Point mutations in a minibinder against a Lactococcus ArsC/Spx/MgsR family protein

The target was an ArsC/Spx/MgsR family protein from Lactococcus.

Target sequence: MITLISAKNNASVQKMKNWFIFYGLEFQEVNISSTPQDLKREQVIQMVGLCEEGFSDILSTRKRLPEHLEYWMAAFEDMSFNQAVSLIVDNPCVLCTPIAFDERRIQVGFNIDDMRKFIPDVHRKIVMKDKVTALRKLKIS

Starting minibinder sequence: MKEAIKKLKEGNVEVRISKKGNLISLYFEDGITIKIWYKDKDDLAVFINSEKIKDEKFIEKLVEILKKFFTEEEVKEIIELIKQ

This is the structural model for those sequences.
């Protein structure tokens, strides 16, 4: 199941949604602009594990943050793994949006060429190994 | 680039290695990925996409790779967590 981290009033979020809809790929949306928002620790941990550079790949460098969050972000390098995850869960506005991920892959930001990684393997030559994920064939007919 | 991506060749297996801060990522050619967050013995996480970690021959190879980045004691801690 693909998870989409989204936000209100974000053109790139809408582009990514439209891309998934066009290819008939199901996704669960987590809108970090909603109240209450439903970002879970397990989702943050999964995103960090999928990224080559971990937390730095999913944290926004472009958002203007409230002063207290800027203080905590400056101390981010001294945090433990669990403290860093907690900061993000409590303050999801620090994340880049959109982010799409499943058990095997992650895409931060909309890029039409990079989105092709989510198309089932009928269009890819990569062999799935072990228990990581069962490949799902494209179901649209 | 002090902690740059490295490639290691061991027998017929290539490993691409990437490091950023406390996170080190190992990319094996068959798609196996192991990522290790290590700050200290109480701040350690391991991300694994394969059950090959149950293969003792793979673990032996992994230990040799990890010794290039960690002390023997640290490698022991990482392997203990992986085997849980």
């Amino acid at each position: 199941m693909i998870t989409l981290i989204s936000a209100k009033n974000n053109a790139s979020v809408q582009k990514m949604k439209n891309w998934f809809i066009f290819y008939g790929l199901e996704f669960q949306e987590v809108n970090i602009s909603s109240t209450p928002q439903d970002l879970k620790r397990e989702q943050v941990i999964q995103m960090v594990g999928l990224c080559e550079e971990g937390f730095s790949d999913i944290l926004s460098t472009r958002k203007r943050l409230p002063e207290h969050l800027e203080y905590w972000m400056a101390a981010f390098e001294d945090m433990s793994f669990n403290q860093a995850v907690s900061l993000i869960v409590d303050n999801p506005c620090v994340l880049c949006t959109p982010i799409a991920f499943d058990e095997r892959r992650i895409q931060v930001g909309f890029n039409i060429d990079d989105m092709r990684k989510f198309i089932p393997d009928v269009h890819r030559k990569i062999v799935m190994k072990d228990k990581v994920t069962a490949l799902r064939k494209l179901k649209i007919s | 680039m002090k902690e740059a991506i490295k490639k290691l060749k061991e027998g017929n297996v290539e490993v691409r290695i990437s490091k950023k801060g406390n996170l080190i990522s190992l990319y094996f050619e068959d798609g196996i990925t192991i990522k290790i967050w290590y700050k200290d013995k109480d701040d350690l996480a391991v991300f694994i996409n394969s059950e090959k970690i149950k293969d003792e021959k793979f673990i032996e190879k992994l230990v040799e790779i990890l010794k290039k980045f960690f002390t023997e004691e640290e490698v022991k801690e990482i392997i203990e967590l992986i085997k849980q």

All structures and mutational effects described here were predicted by computation, and none was measured experimentally.

The first mutant, L44Y, in the binder's fourth strand, was a poorer predicted binder than the starting sequence. The leucine had made no consistent contact with the target, and with tyrosine the complex could not be modelled reliably. The larger ring may have disturbed the strand's packing, but the contacts offered no explanation.

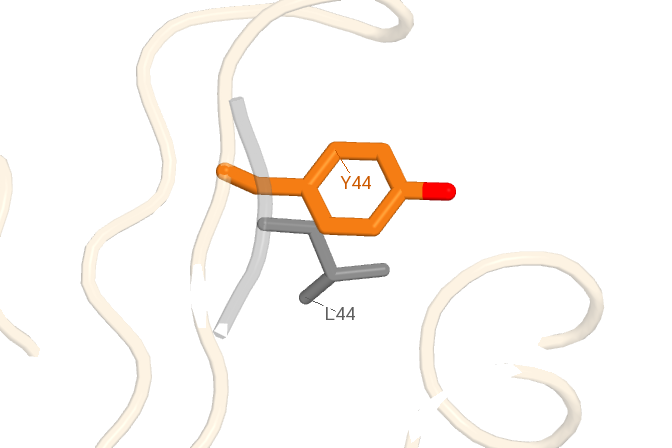
The binder mutation L44Y, with the old side chain in gray and the new one in orange; target residues, blue in these close-ups, are too distant to appear here. Here and below, any dashes link polar atoms that lie close in one sampled model; the text follows the consensus of the predictions, so the two can differ.

With D43T, in the same strand, predicted affinity fell sharply. The aspartate had rested against target S80 and hydrogen-bonded to the backbone of target F81, whereas the threonine mutant found no dependable binding position. A carboxylate is a good acceptor for a backbone amide, and the shorter, branched threonine probably could not take over that role.

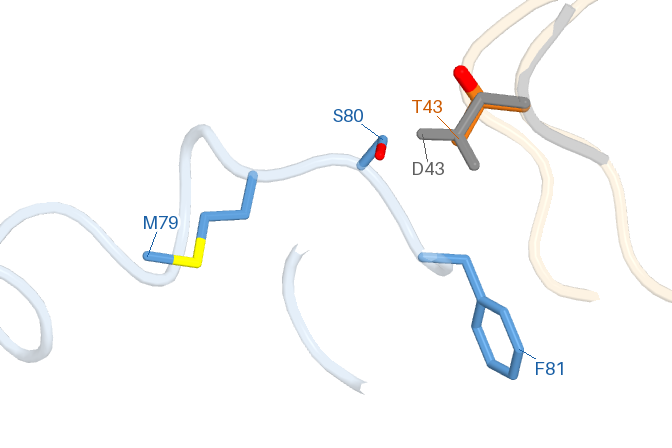
D43T, with the mutant laid onto the earlier design's pose, beside target M79, S80 and F81.

L23F, in the second strand, strengthened the modelled interaction. Leucine had touched only target E53, while phenylalanine lay across E52, E53 and G54 of the same loop. The binder shifted, so that its S18 and the backbone of K19 met target E53, its K20 moved from E53 to E77, and its K39 lost a hydrogen bond to the backbone of target D78. A broad, flat ring plausibly covered this loop better, especially where glycine left the backbone accessible. This mutant became the parent sequence.

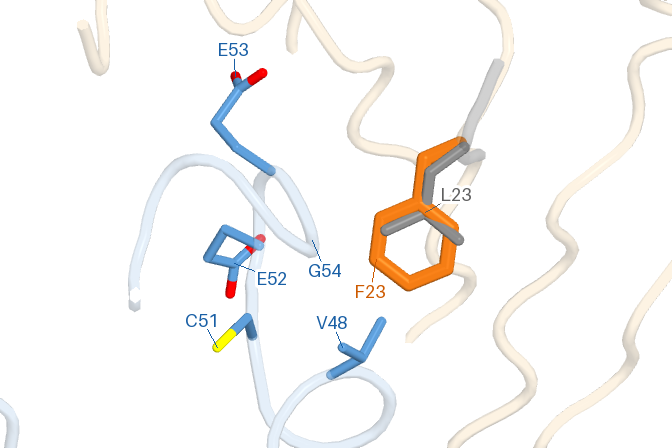
L23F with target V48, C51, E52, E53 and G54.

Changing the same position again, F23E gave a much poorer predicted binder. The ring's contacts with target E52, E53 and G54 gave way to a complex whose arrangement was uncertain. The mutation both removed a nonpolar surface and put a negative charge near the target's glutamates, and either could have contributed.

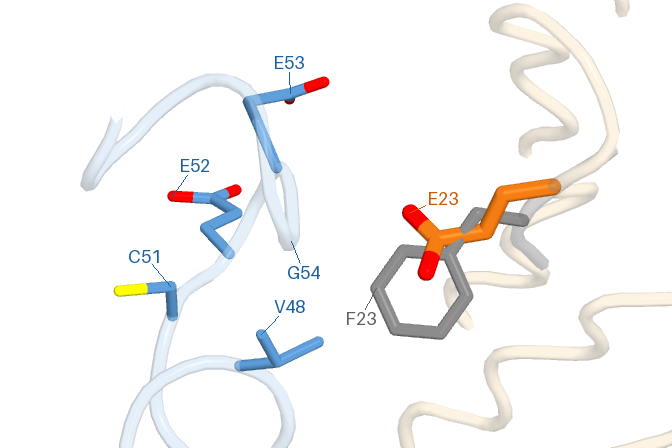
F23E with target V48, C51, E52, E53 and G54.

The modelled interaction became weaker with S25Y, also in the second strand. Serine had only grazed target C51 and E52, whereas tyrosine packed against E52 and hydrogen-bonded to its backbone. However, the binder moved. Its R16 gained bonds to target E52 and E53, but S18 left E53, and F23 exchanged E52 and E53 for target V48. The bulky tyrosine appeared to make its own contacts at its neighbors' expense.

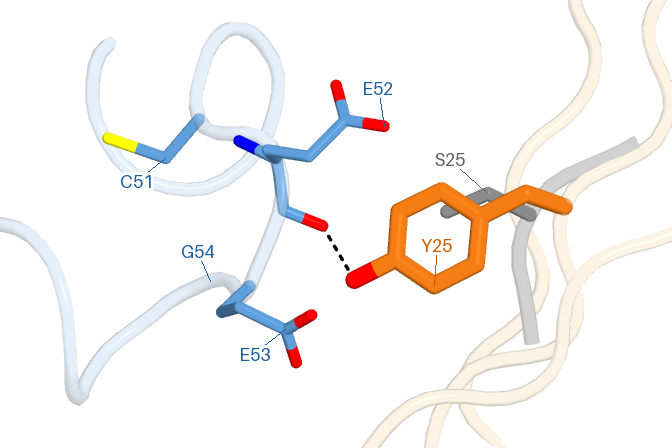
S25Y with target C51, E52, E53 and G54.

F47M, in the fourth strand, left predicted affinity about the same. Phenylalanine had packed against target I45, G49 and F81, and methionine kept I45 and F81. In a shifted pose, binder F23 reached target V48, while binder K20 lost target E77 and binder Y27 lost its hydrogen bond to target E52. A large, flexible nonpolar side chain seemed an adequate substitute on this hydrophobic patch, but the parent sequence was retained.

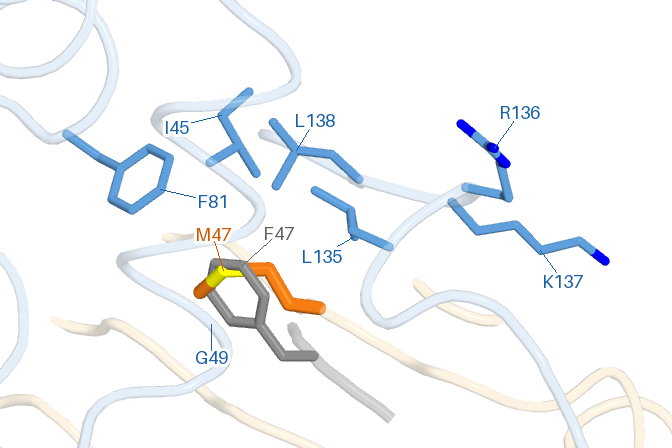
F47M with target I45, G49, F81 and L135 to L138.

The F47Y mutant was a far poorer predicted binder. In place of the phenylalanine's fit against target I45, G49 and F81, no reliable arrangement emerged. Tyrosine differs only by a hydroxyl, which suggested that the patch lacked either room or a hydrogen-bonding partner for a polar tip.

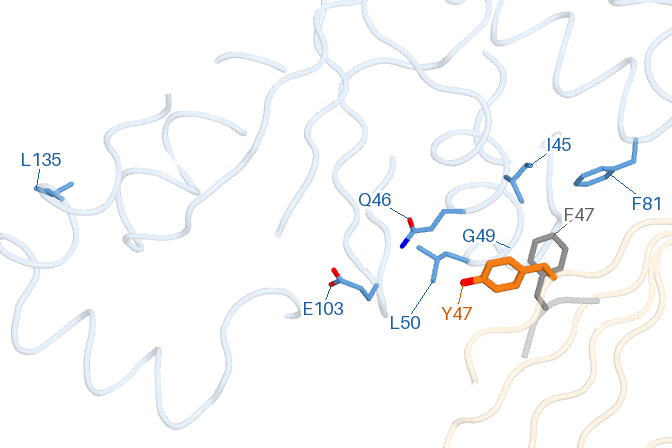
F47Y with target I45, Q46, G49, L50, F81, E103 and L135.

D43Q greatly weakened the modelled interaction. Glutamine still lay against target S80, but the aspartate's hydrogen bond to the backbone of target F81 was gone. Together with the threonine result, this implied that polarity alone was insufficient, and that the site depended on the particular reach or charge of aspartate.

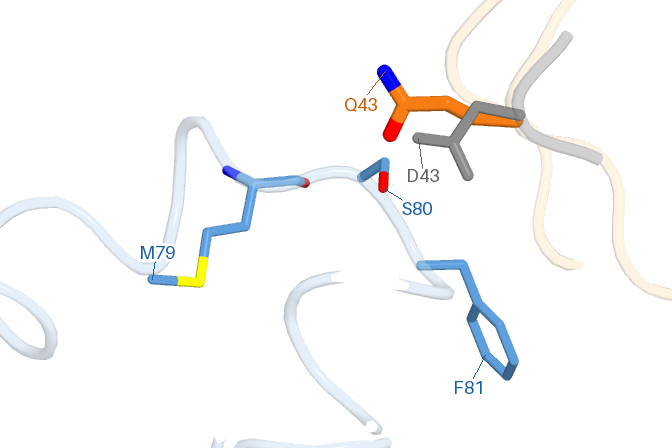
D43Q with target M79, S80 and F81.

Predicted affinity was essentially unchanged by L81M, in the binder's third helix. Leucine had no regular partner on the target, and the longer methionine reached target K139. Contact with a flexible lysine side chain apparently added little, and the mutation was not kept.

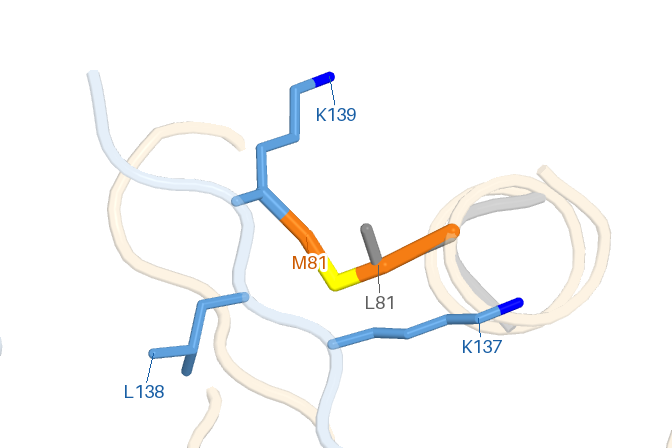
L81M with target K137, L138 and K139.

L81Y likewise made no appreciable difference to the modelled interaction. Unlike leucine, tyrosine packed against target K137 and hydrogen-bonded to the backbone of K137 and L138, while binder Y27 lost its hydrogen bond to target E52. The gain and loss may have cancelled, or this position may simply have mattered little. The parent sequence still carried only L23F.

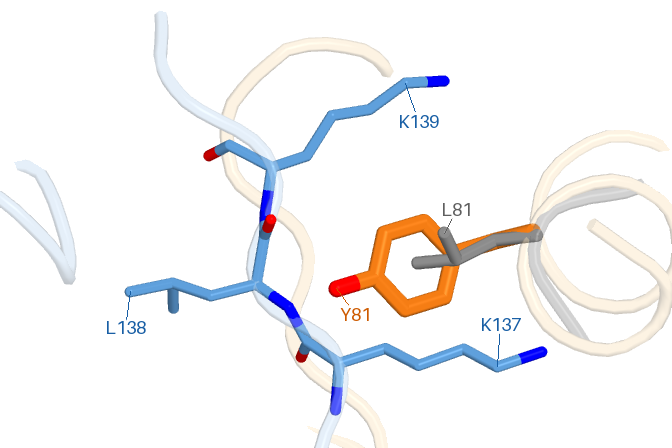
L81Y with target K137, L138 and K139.

Predicted affinity dropped steeply with F47A. A methyl group could hardly span target I45, G49 and F81 as the ring had, and the mutant could not be placed on the target with confidence. Read alongside methionine and tyrosine, alanine suggested that position 47 needed both bulk and a nonpolar end.

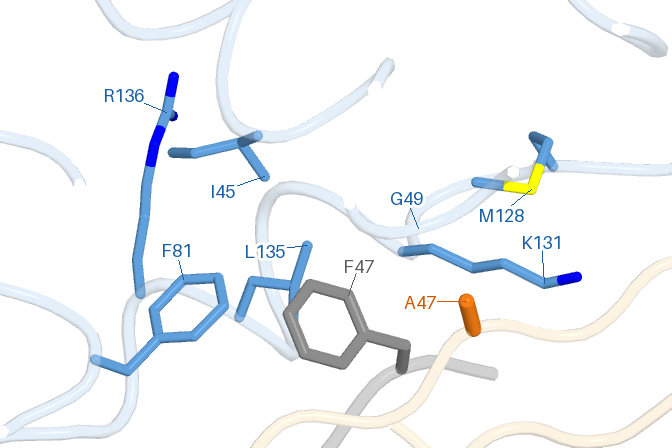
F47A with target I45, G49, F81, M128, K131, L135 and R136.

D42V, in the loop before the fourth strand, produced a poorer predicted binder. Aspartate had no persistent target contact, and valine merely brushed target I140. Binder D43 gained packing against target F81, while binder K20 lost target E77. These small changes did not clearly explain the result, although removing a negative charge near target K139 may have played a part.

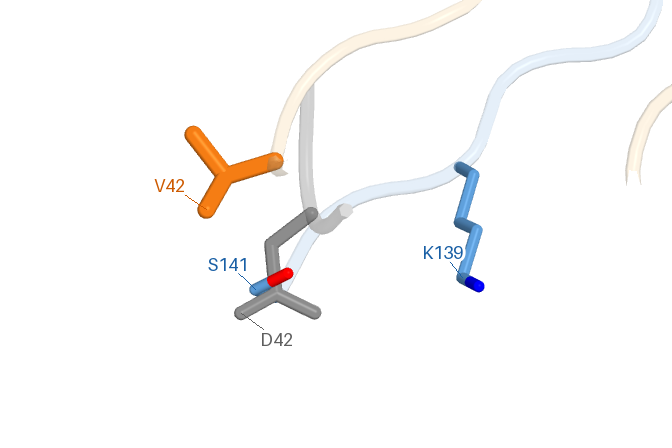
D42V with target K139 and S141.

With K35R, in the third strand, predicted affinity rose. In the parent sequence, lysine had hydrogen-bonded to the backbone of target L50 and C51. Arginine instead bonded to the backbone of G49 and packed against C51 and E52, and elsewhere binder I53 gained contact with target L135. The broad guanidinium group probably suited this junction of helix and acidic loop because it could donate hydrogen bonds while also offering a surface to pack on. K35R joined L23F in the parent sequence.

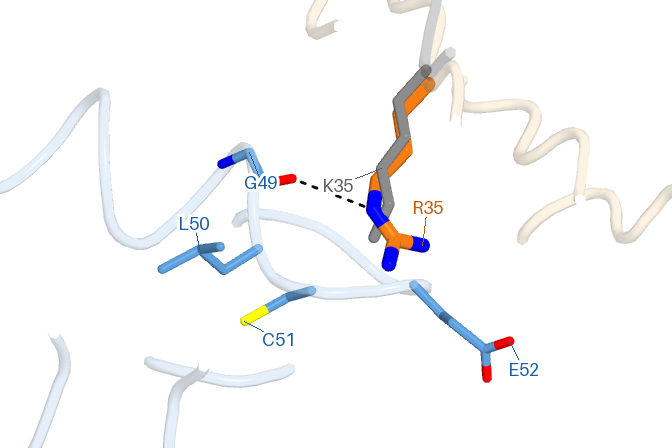
K35R with target G49, L50, C51 and E52.

L44A weakened the modelled interaction. In the current parent sequence, the backbone of L44 hydrogen-bonded to that of target K139, and alanine preserved this bond. The losses lay elsewhere: binder A45 left target F81, binder I53 left target L135, and the backbone of binder Q84 no longer bonded to target K137. Since both a larger and a smaller residue had lowered predicted affinity, leucine was probably well sized to support the surrounding structure.

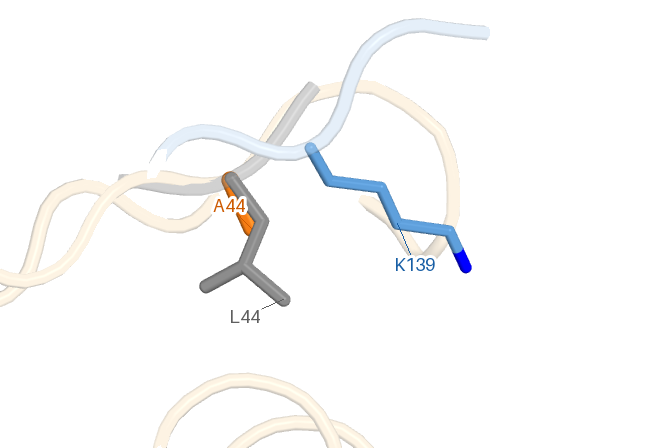
L44A with target K139.

The V15I mutant, altered in the first strand, was a much poorer predicted binder. Neither valine nor isoleucine made lasting contact with the target, yet the backbone hydrogen bonds from binder L44, V46 and I48 to target K139, K137 and L135, respectively, all disappeared. These bonds had paired the binder's fourth strand with a strand of the target. The extra carbon may have altered the binder's internal packing enough to pull that strand out of alignment.

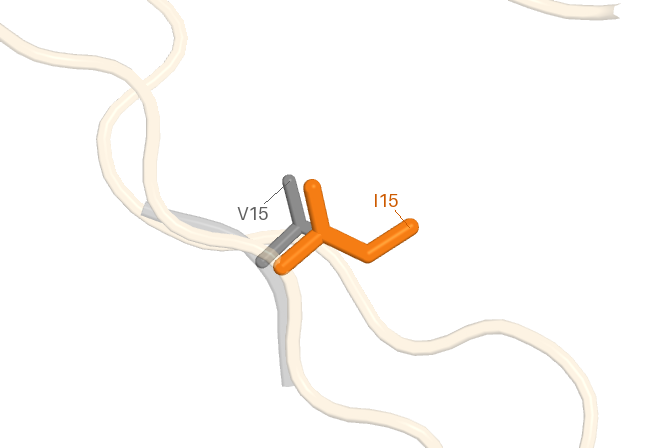
V15I, with no target residue near enough to be drawn.

S25G made the modelled interaction far weaker. Serine had been in only marginal contact with target E52, and glycine had no steady contact at all, but the nearby binder Y27 lost both its hydrogen bond to E52 and its packing against it. Glycine tends to destabilize strands and may have loosened this part of the sheet. Considering S25Y as well, the position seemed to favor a side chain that was small but not absent.

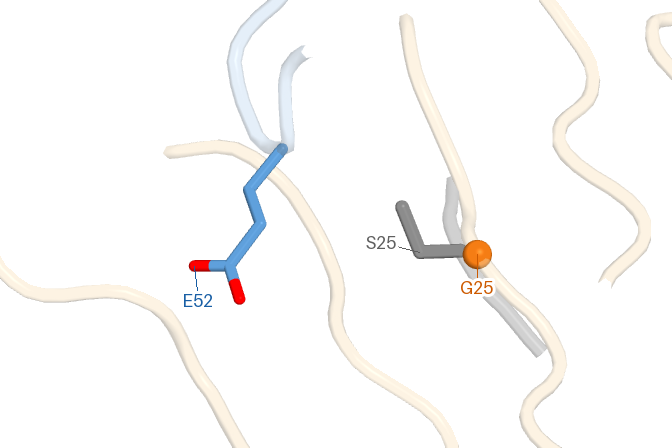
S25G with target E52.

E14L, in the loop before the first strand, gave a better predicted binder. Neither residue made steady contact with the target. Elsewhere, binder S18 gained a hydrogen bond and packing with target E52, and binder K20 moved from target E77 to E53, while binder K39 lost a bond to the backbone of E77 and binder A45 lost target F81. The effect was presumably indirect, perhaps through local packing or the removal of a negative charge, and the contacts did not establish a cause. The mutation was kept.

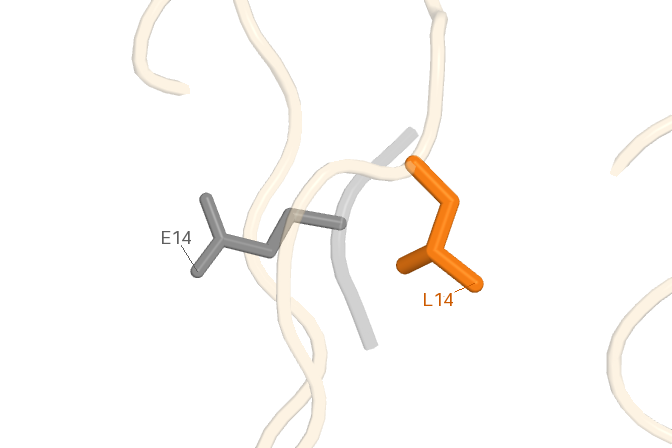
E14L, with no target residue near enough to be drawn.

The best design overall combined E14L, L23F and K35R. It was a far better predicted binder than the starting sequence, and its interface was modelled with confidence.

Final sequence: MKEAIKKLKEGNVLVRISKKGNFISLYFEDGITIRIWYKDKDDLAVFINSEKIKDEKFIEKLVEILKKFFTEEEVKEIIELIKQ

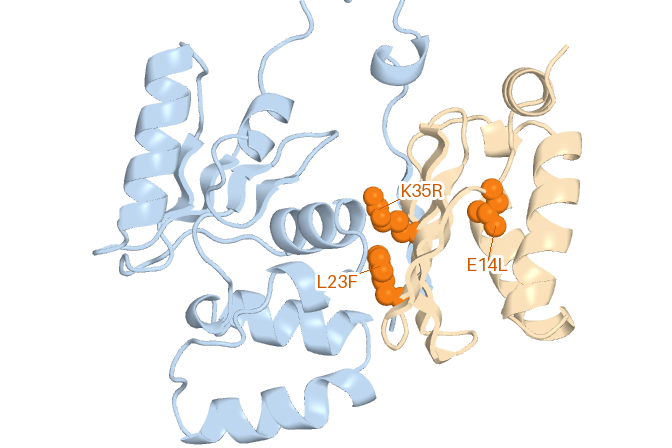
The whole final complex, with the target in pale blue, the binder in pale orange and the side chains that differ from the start as orange spheres.

Taken together, the predictions favored a binder that covered the target's acidic loop at C51 to G54 with aromatic and hydrogen-bonding side chains. Phenylalanine at binder position 23 lay over this loop, arginine at 35 bonded to the backbone of target G49 and C51, and binder R16, S18, S25 and Y27 gathered around target E52. Glutamate at 23 was disfavored, as were tyrosine and glycine in place of serine at 25.

On the hydrophobic patch of target I45, G49 and F81, the predictions favored a large nonpolar residue at binder position 47, either phenylalanine or methionine, and disfavored shrinking it to alanine or adding a hydroxyl. Binder W37, which was not varied, packed against target F55 and F81. Aspartate at binder position 43, bonded to the backbone of target F81, was strongly preferred over threonine and glutamine.

Finally, the predictions favored preserving the backbone pairing between the binder's fourth strand and target L135 to K139. This meant keeping leucine at binder position 44 and valine at 15, even though the latter lay away from the interface. Aspartate at 42, which formed a salt bridge with target K139 in the final model, was preferred over valine, and leucine over glutamate at 14. Added contacts from binder position 81 brought no predicted benefit, so the models favored protecting the strand pairing, the hydrophobic patch and the fit to the acidic loop over simply touching more of the target.